The target is an acyl carrier protein from Hyphomicrobiales.

Target sequence: MISEAEVYSAMREIFSDVFMRDDIEISPSLSAKDVKEWDSFKNVEVILATETYFTVKLTSAEIDNLRTLSDLVRIAAQRGRLPAHPA

Starting nanobody, numbered sequentially along the chain: QVQLVESGGSLVQPGGSLRLSCAASGRTSSTAQMGWFRQAPGKEREFVAAISRLGSNTNYADSAKGRFTLSRDNTKNTVYLQMNSLKPDDTAVYYCAAGVRYGLSTSTEEYDYWGQGTQVTVSS

In silico complex, binder last:
Amino acid sequence: MISEAEVYSAMREIFSDVFMRDDIEISPSLSAKDVKEWDSFKNVEVILATETYFTVKLTSAEIDNLRTLSDLVRIAAQRGRLPAHPA
Amino acid sequence: QVQLVESGGSLVQPGGSLRLSCAASGRTSSTAQMGWFRQAPGKEREFVAAISRLGSNTNYADSAKGRFTLSRDNTKNTVYLQMNSLKPDDTAVYYCAAGVRYGLSTSTEEYDYWGQGTQVTVSS
């Protein structure tokens, strides 16, 4: 179990890498409506990047119930691990 | 302040395979993309492939698609270029590059750091 603060810190890097831009504001309420490019394909990419970064696998039910970034952060904090050498 | 060191360049027969490595050190968190370029004698340095820092996105030149695979080991700050089905036209010095701006650029101008190069020779 890792702190949600640690997960939010990593989400900046994950979103920057997935969307190839560094200006996305990371907050608990962040959702697809806040990022123009965040379509269904990019949503899959965010989930996969999160799973890879934290070494965690989301269930189909968890994926279906994601509404804001806080939902994804909570799962990663509860079941994920921080990488030894973040890129 | 990023240092890049390529390795793995060799002489190989047509149809063969090679794996190039690029180890990054220094302030690697400041880079947004890493890529490979190559330069044959008498030609301009040309784009081969690029990958984002965490590996979520890749871009390949048409000449590389289907034959070359770019990957990244996040635990080692190392990027790999697996080259299969090599042809004499692939003979070149291969350069690793890193840039601070996002984009997976095909332009050398967008890359701030460069390695020394590793020679790949495809000849029977």

All structures and binding changes here come from computational prediction, not from lab measurements.

Round 1 puts tyrosine in place of Leu54 and valine in place of Ser56, both in the binder's CDR2. Leu54 packs against the target's Glu13, Ile14, Asp17 and Tyr53, while Ser56 hydrogen-bonds to Asp17 and rests against Val18. The pair is predicted to weaken binding sharply, and no reliable binding mode emerges. Tyrosine may be too bulky, and valine has no hydroxyl to offer Asp17.

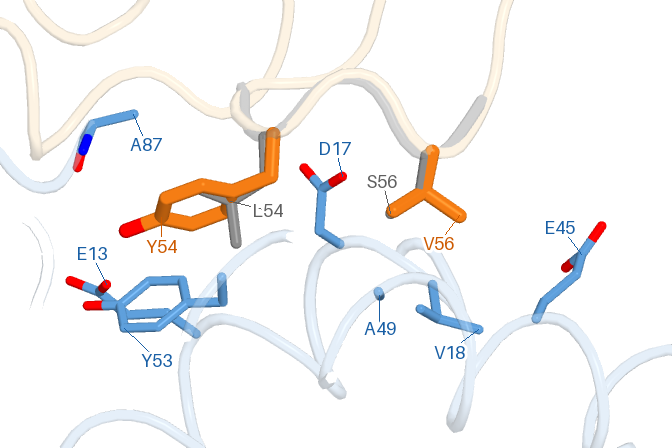
Tyrosine at 54 and valine at 56 overlaid on the earlier pose near target Glu13, Asp17, Val18 and Tyr53, with old side chains gray, new ones orange and target residues blue. The close-ups each come from a single predicted structure, whose polar contacts are dashed; the text follows the consensus of the predictions, so the two can differ.

Round 2 tries asparagine in place of Leu54, serine in place of Gly55 and serine in place of Tyr102. Gly55, like Leu54, bonds to the target's Asp17 through its backbone. Tyr102, in CDR3, lies against target Ser16, Met20, Arg21 and Asp22. This variant ranks far lower, and its placement is uncertain. Giving up large packing side chains in both loops is a plausible cause.

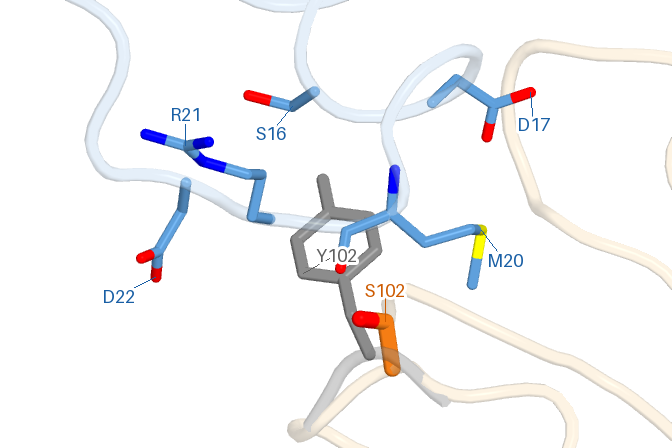
Serine in place of Tyr102, overlaid on the earlier pose beside target Ser16, Met20, Arg21 and Asp22.

Round 3 has lysine in place of Ser52, aspartate in place of Asn57 and leucine in place of Tyr102. In CDR2, Ser52 hydrogen-bonds to the target's Asp17, and Asn57 to the backbone of Asp17 and Val18. Like Tyr102, both touch target Met20. A much weaker binder is expected, with no dependable pose. Lysine may not fit where serine does, and aspartate brings negative charge close to Asp17.

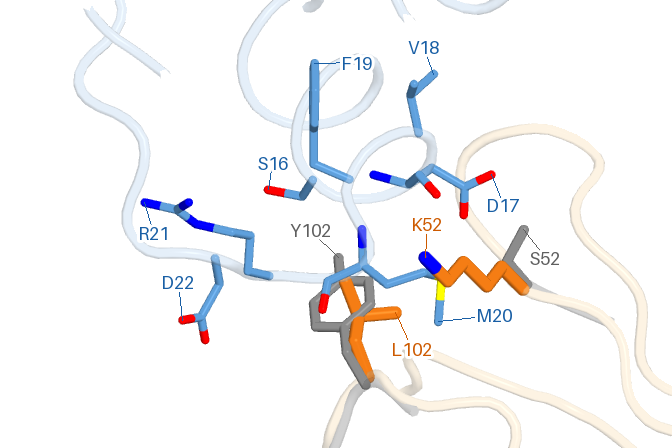
Leucine at 102 and lysine at 52, overlaid on the earlier pose near target Asp17, Met20 and Asp22.

In round 4 the substitutions are lysine in place of Ala32, a CDR1 residue with no stable target contact, and lysine in place of Arg53. That CDR2 arginine forms a salt bridge with the target's Glu13 and a backbone hydrogen bond to Asp17. The variant ranks higher and becomes the working design. Lys53 keeps both interactions and adds packing against target Glu13 and Ala87, though binder Tyr102 loses touch with Arg21. Lys32 makes no lasting contact. Closer packing at 53 may help, as may extra positive charge near this acidic surface.

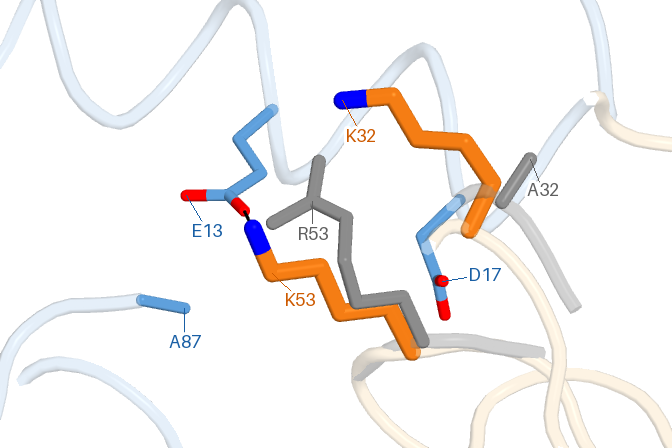
Lysines in place of Arg53 and Ala32, with target Glu13, Asp17 and Ala87.

Round 5 introduces serine in place of Lys53, lysine in place of Ser56 and tyrosine in place of Leu104. The first two old residues engage the target's Glu13 and Asp17, and Leu104 in CDR3 rests on Met20. The result is far inferior by the score and cannot be placed reliably. Serine cannot form the Glu13 salt bridge, and lysine probably crowds position 56.

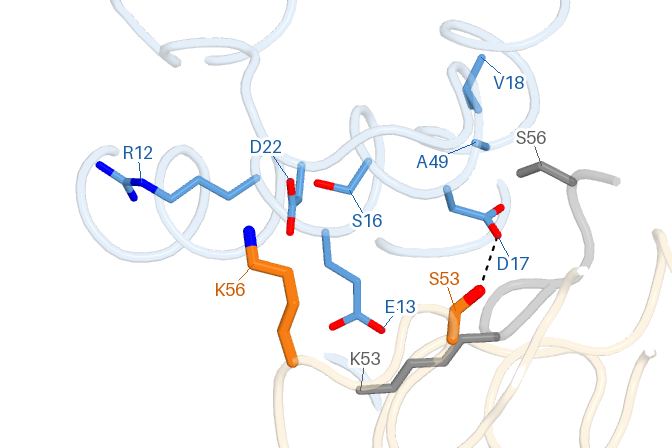
Serine at 53 and lysine at 56, with target Glu13, Asp17 and Val18.

Round 6 uses isoleucine in place of Leu54, by the target's Ile14 and Tyr53, and methionine in place of Leu104, on target Met20. Predicted binding weakens greatly. Ile54 keeps all of leucine's partners, but Met104 only grazes Met20. Binder Ser52 also loses its packing on Met20, and Lys53 its packing on Glu13. These modest shifts do not readily explain so large a drop.

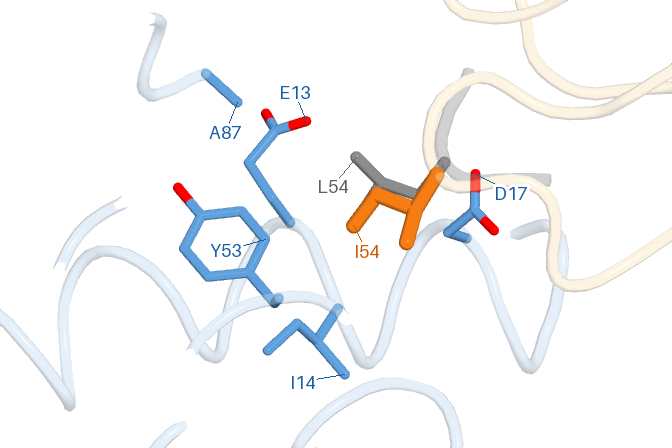
Isoleucine in place of Leu54, with target Glu13, Ile14, Asp17 and Tyr53.

Round 7 brings histidine in place of Tyr102, which now packs on target Ser16, Met20 and Asp22, and serine in place of Gly103, which just brushes Met20. This is predicted to strengthen binding, and both substitutions join the working design. His102 hydrogen-bonds to Ser16 and Asp22 and packs on Ser16, Met20 and Arg21, while Ser103 stays marginal. Binder Lys32 gains a salt bridge to Asp22, although Ser52 and Lys53 lose their packing on Met20 and Glu13, respectively. The new polar interactions around Asp22 probably account for the gain.

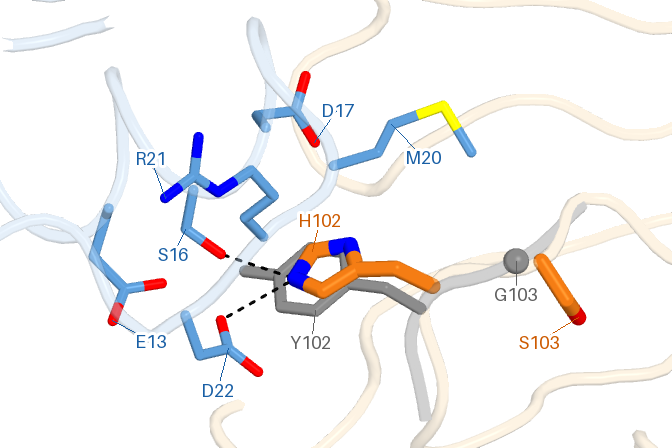
Histidine at 102 and serine at 103, with target Ser16, Met20, Arg21 and Asp22.

Round 8 pairs serine in place of Leu54, the residue against target Ile14 and Tyr53, with phenylalanine in place of His102, which bonds to target Ser16 and Asp22. It ranks much worse and yields no trustworthy pose. Phenylalanine cannot make histidine's hydrogen bonds, and serine likely leaves the leucine's site underfilled.

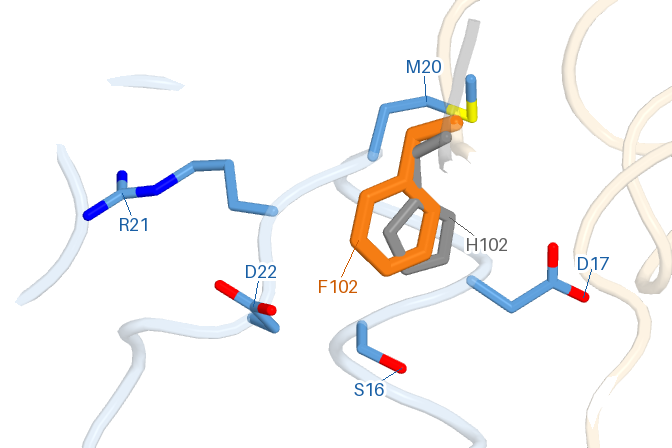
Phenylalanine in place of His102, with target Ser16, Met20, Arg21 and Asp22.

Round 9 takes arginine in place of Lys53, the partner of target Glu13, and leucine in place of Ser56, a partner of Asp17. The variant is expected to be a far weaker binder. Arg53 keeps the salt bridge and Leu56 packs on target Asp17, Val18 and Ala49, but binder residues 53, 55 and 56 all lose their hydrogen bonds to Asp17. Binder Asn57 also lets go of Val18, and His102 of Arg21. Since the starting design holds Asp17 with arginine at 53, leucine is the likelier disruptor.

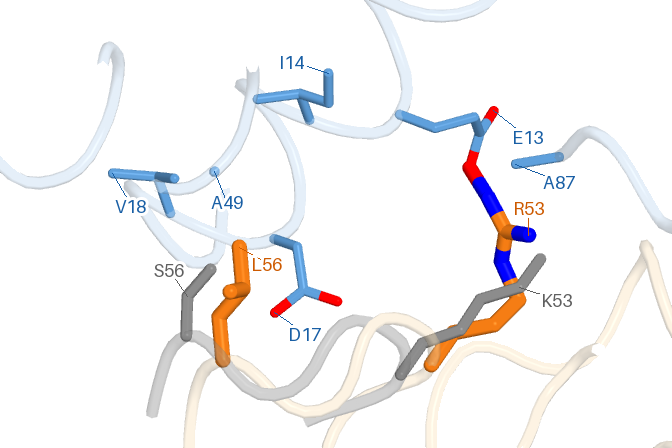
Leucine at 56 and arginine at 53, with target Glu13, Asp17, Val18 and Ala49.

Round 10 combines aspartate in place of Ser52, asparagine in place of Gly55 and threonine in place of Asn57. Each old residue hydrogen-bonds to the target's Asp17. The design ranks far lower, without a settled binding mode. Aspartate may repel Asp17, and the other substitutions may distort the loop around it.

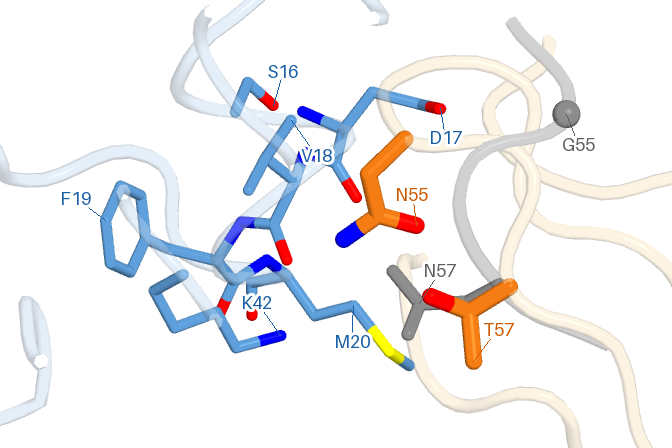
Threonine at 57 and asparagine at 55, overlaid on the earlier pose near target Asp17, Val18 and Met20.

Round 11 has arginine in place of Lys53, tyrosine in place of Gly55 and arginine in place of His102. The old residues bond to the target's Glu13 and Asp17, to Asp17, and to Ser16 and Asp22, respectively. By the score the variant is greatly inferior, and its pose is unresolved. Tyrosine may be too much for a turn built around glycine, but the three effects cannot be separated.

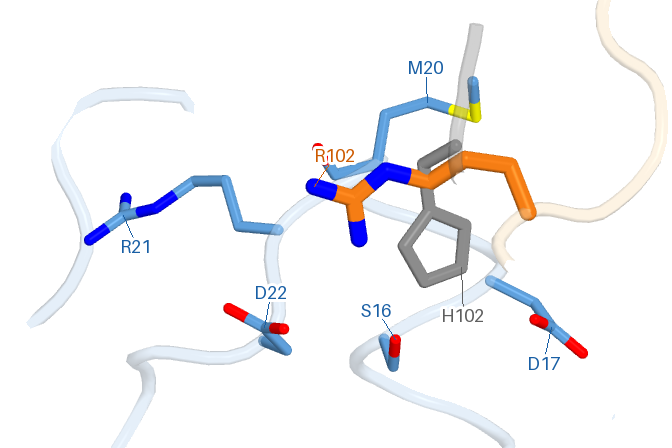
Arginine in place of His102, with target Ser16, Met20, Arg21 and Asp22.

Round 12 places phenylalanine in place of Ser56 and histidine in place of Asn57, neighbors that both contact the target's Asp17 and Val18. Binding is predicted to weaken substantially. Phe56 packs on target Leu48 and Ala49 instead, and His57 keeps the Val18 backbone bond and Met20 contact. Neither holds Asp17, which suggests that new hydrophobic packing is a poor trade for those hydrogen bonds.

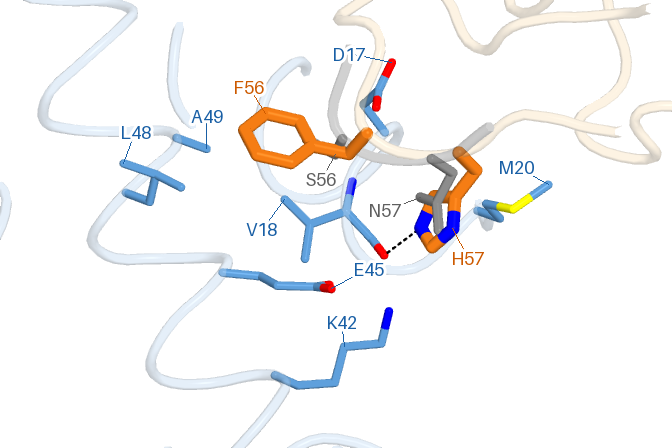
Histidine at 57 and phenylalanine at 56, with target Asp17, Val18, Leu48 and Ala49.

Round 13 tries valine in place of Leu54, which reaches target Tyr53, and alanine in place of Ser56, whose hydroxyl bonds to target Asp17. The pair ranks much lower. Both keep their backbone bonds to Asp17, and binder Thr75 picks up target Pro83. However, Val54 falls short of Tyr53 and Ala56 lacks the side-chain hydrogen bond, and either loss could matter.

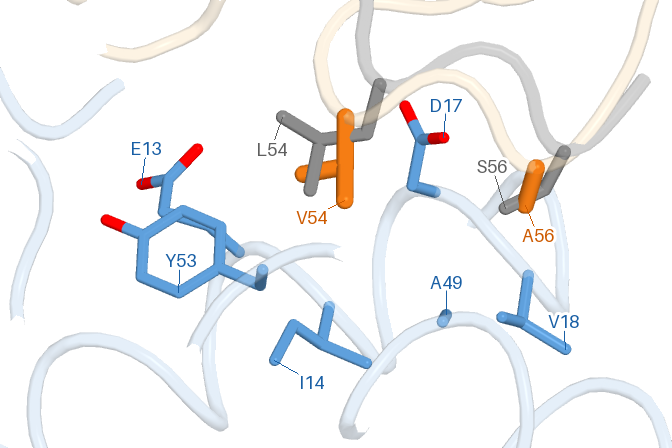
Valine at 54 and alanine at 56, with target Ile14, Asp17, Val18 and Tyr53.

Round 14 involves aspartate in place of Ser52, which bonds to target Asp17, and lysine in place of His102, which bonds to Ser16 and Asp22. A much weaker binder is expected, and no convincing pose appears. Lysine could in principle pair with Asp22, so repulsion between binder Asp52 and target Asp17 is the more obvious suspect.

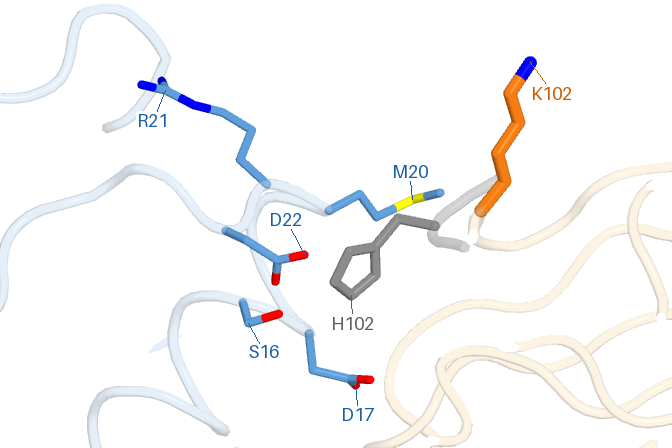
Lysine in place of His102, overlaid on the earlier pose near target Ser16, Met20 and Asp22.

Round 15 sets valine in place of Leu54, next to the target's Ile14 and Tyr53, and lysine in place of Leu104, on Met20. It ranks worse. Val54 again misses Tyr53, while Lys104 still packs on Met20. Binder Asn57 loses its bond to the Val18 backbone, and His102 gains one to the Ser16 backbone. The drop is milder than in round 13, hinting that the Ser56 hydroxyl, retained here, is valuable.

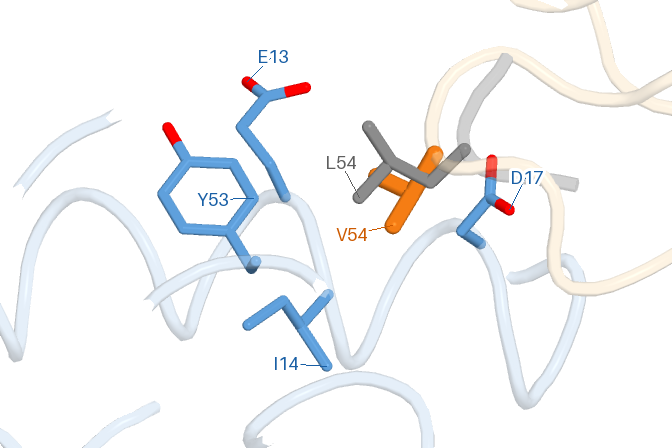
Valine in place of Leu54, with target Glu13, Ile14, Asp17 and Tyr53.

Round 16 uses alanine in place of Gln33 in CDR1, with arginine in place of His102 and serine in place of Thr106 in CDR3. Only His102 has steady contacts, along target Ser16, Met20, Arg21 and Asp22. The variant is superior by the score and becomes the working design. Arg102 packs along the same stretch and forms salt bridges with target Glu13 and Asp22, while Ala33 and Ser106 make no stable contact. Binder Lys32 switches its salt bridge from Asp22 to Glu13, and Lys53 now packs on Glu13 without one. Arginine's reach to both acids is a likely benefit, though it is not tested alone. This also suggests that round 11 suffered from its other substitutions.

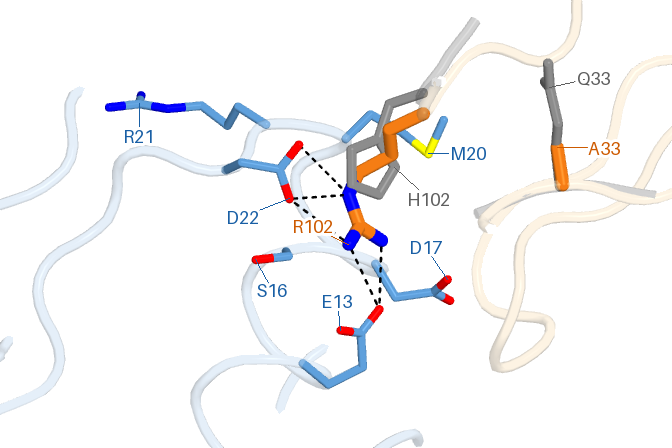
Arginine at 102 and alanine at 33, with target Glu13, Ser16, Met20 and Asp22.

Round 17 puts lysine in place of Ser52, which bonds to target Asp17, and alanine in place of Lys53, which packs on Glu13 and Ala87. This is predicted to weaken binding severely, leaving the pose in doubt. Alanine is probably too short for that packing, and lysine at 52 may be too long despite complementing Asp17 in charge.

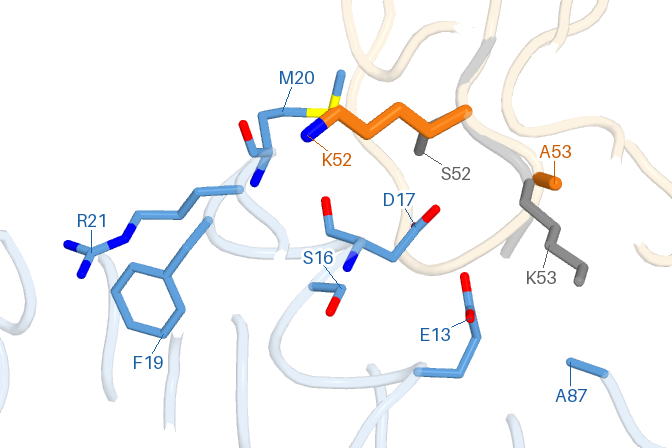
Lysine at 52 and alanine at 53, overlaid on the earlier pose near target Glu13, Asp17 and Ala87.

Round 18 has glutamate in place of Leu54, which sits between target Glu13 and Asp17, and glycine in place of Arg102, which bridges Glu13 and Asp22. It ranks far lower, with no credible placement. Glutamate likely repels the neighboring acids, and glycine gives up arginine's salt bridges and packing.

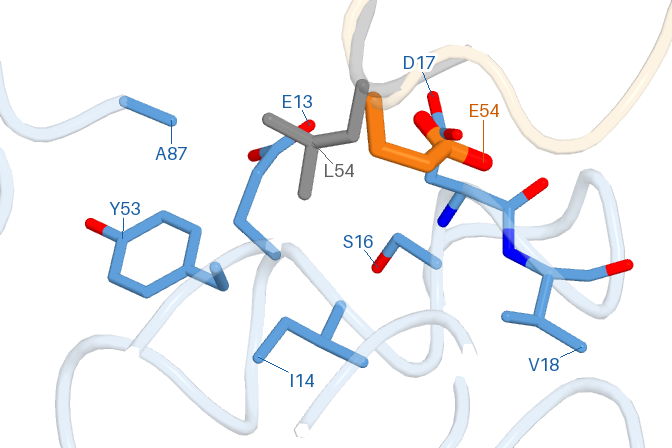
Glutamate in place of Leu54, overlaid on the earlier pose near target Glu13, Ile14, Asp17 and Tyr53.

The best design overall comes from round 16. It carries Lys32, Ala33, Lys53, Arg102, Ser103 and Ser106, ranks far higher than the start and has a confidently modelled interface.

Final sequence: QVQLVESGGSLVQPGGSLRLSCAASGRTSSTKAMGWFRQAPGKEREFVAAISKLGSNTNYADSAKGRFTLSRDNTKNTVYLQMNSLKPDDTAVYYCAAGVRRSLSSSTEEYDYWGQGTQVTVSS

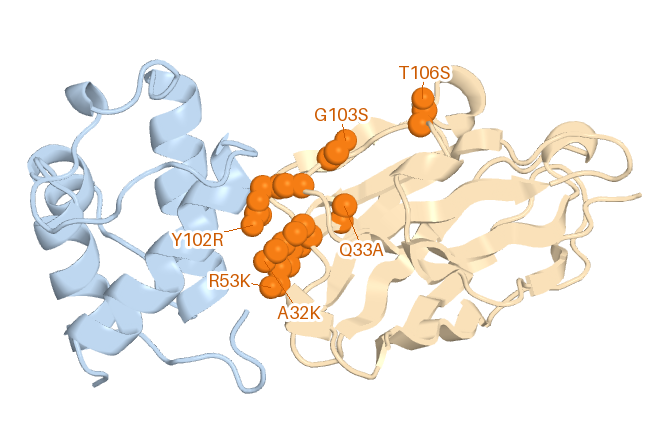
The final complex, with the target pale blue, the binder pale orange and side chains that differ from the start as orange spheres.

For this target, the predictions favor a CDR2 that surrounds Asp17 with hydrogen bonds. That means small hydroxyl side chains at binder positions 52 and 56, glycine at 55, and asparagine at 57 to hold the target backbone. Leucine is preferred at 54, against target Ile14 and Tyr53, and at 104, against Met20. Long, positive side chains suit the acidic flanks, with Lys32 and Lys53 by target Glu13 and Arg102 spanning Glu13 and Asp22. Binder Thr75 adds a framework backbone bond to target His85.

Because substitutions always come in groups, these single-position preferences are inferences. With that caveat, the predictions favor avoiding acidic residues near target Asp17, bulky side chains at binder positions 52, 55 and 56, and any trimming or reshaping of Leu54.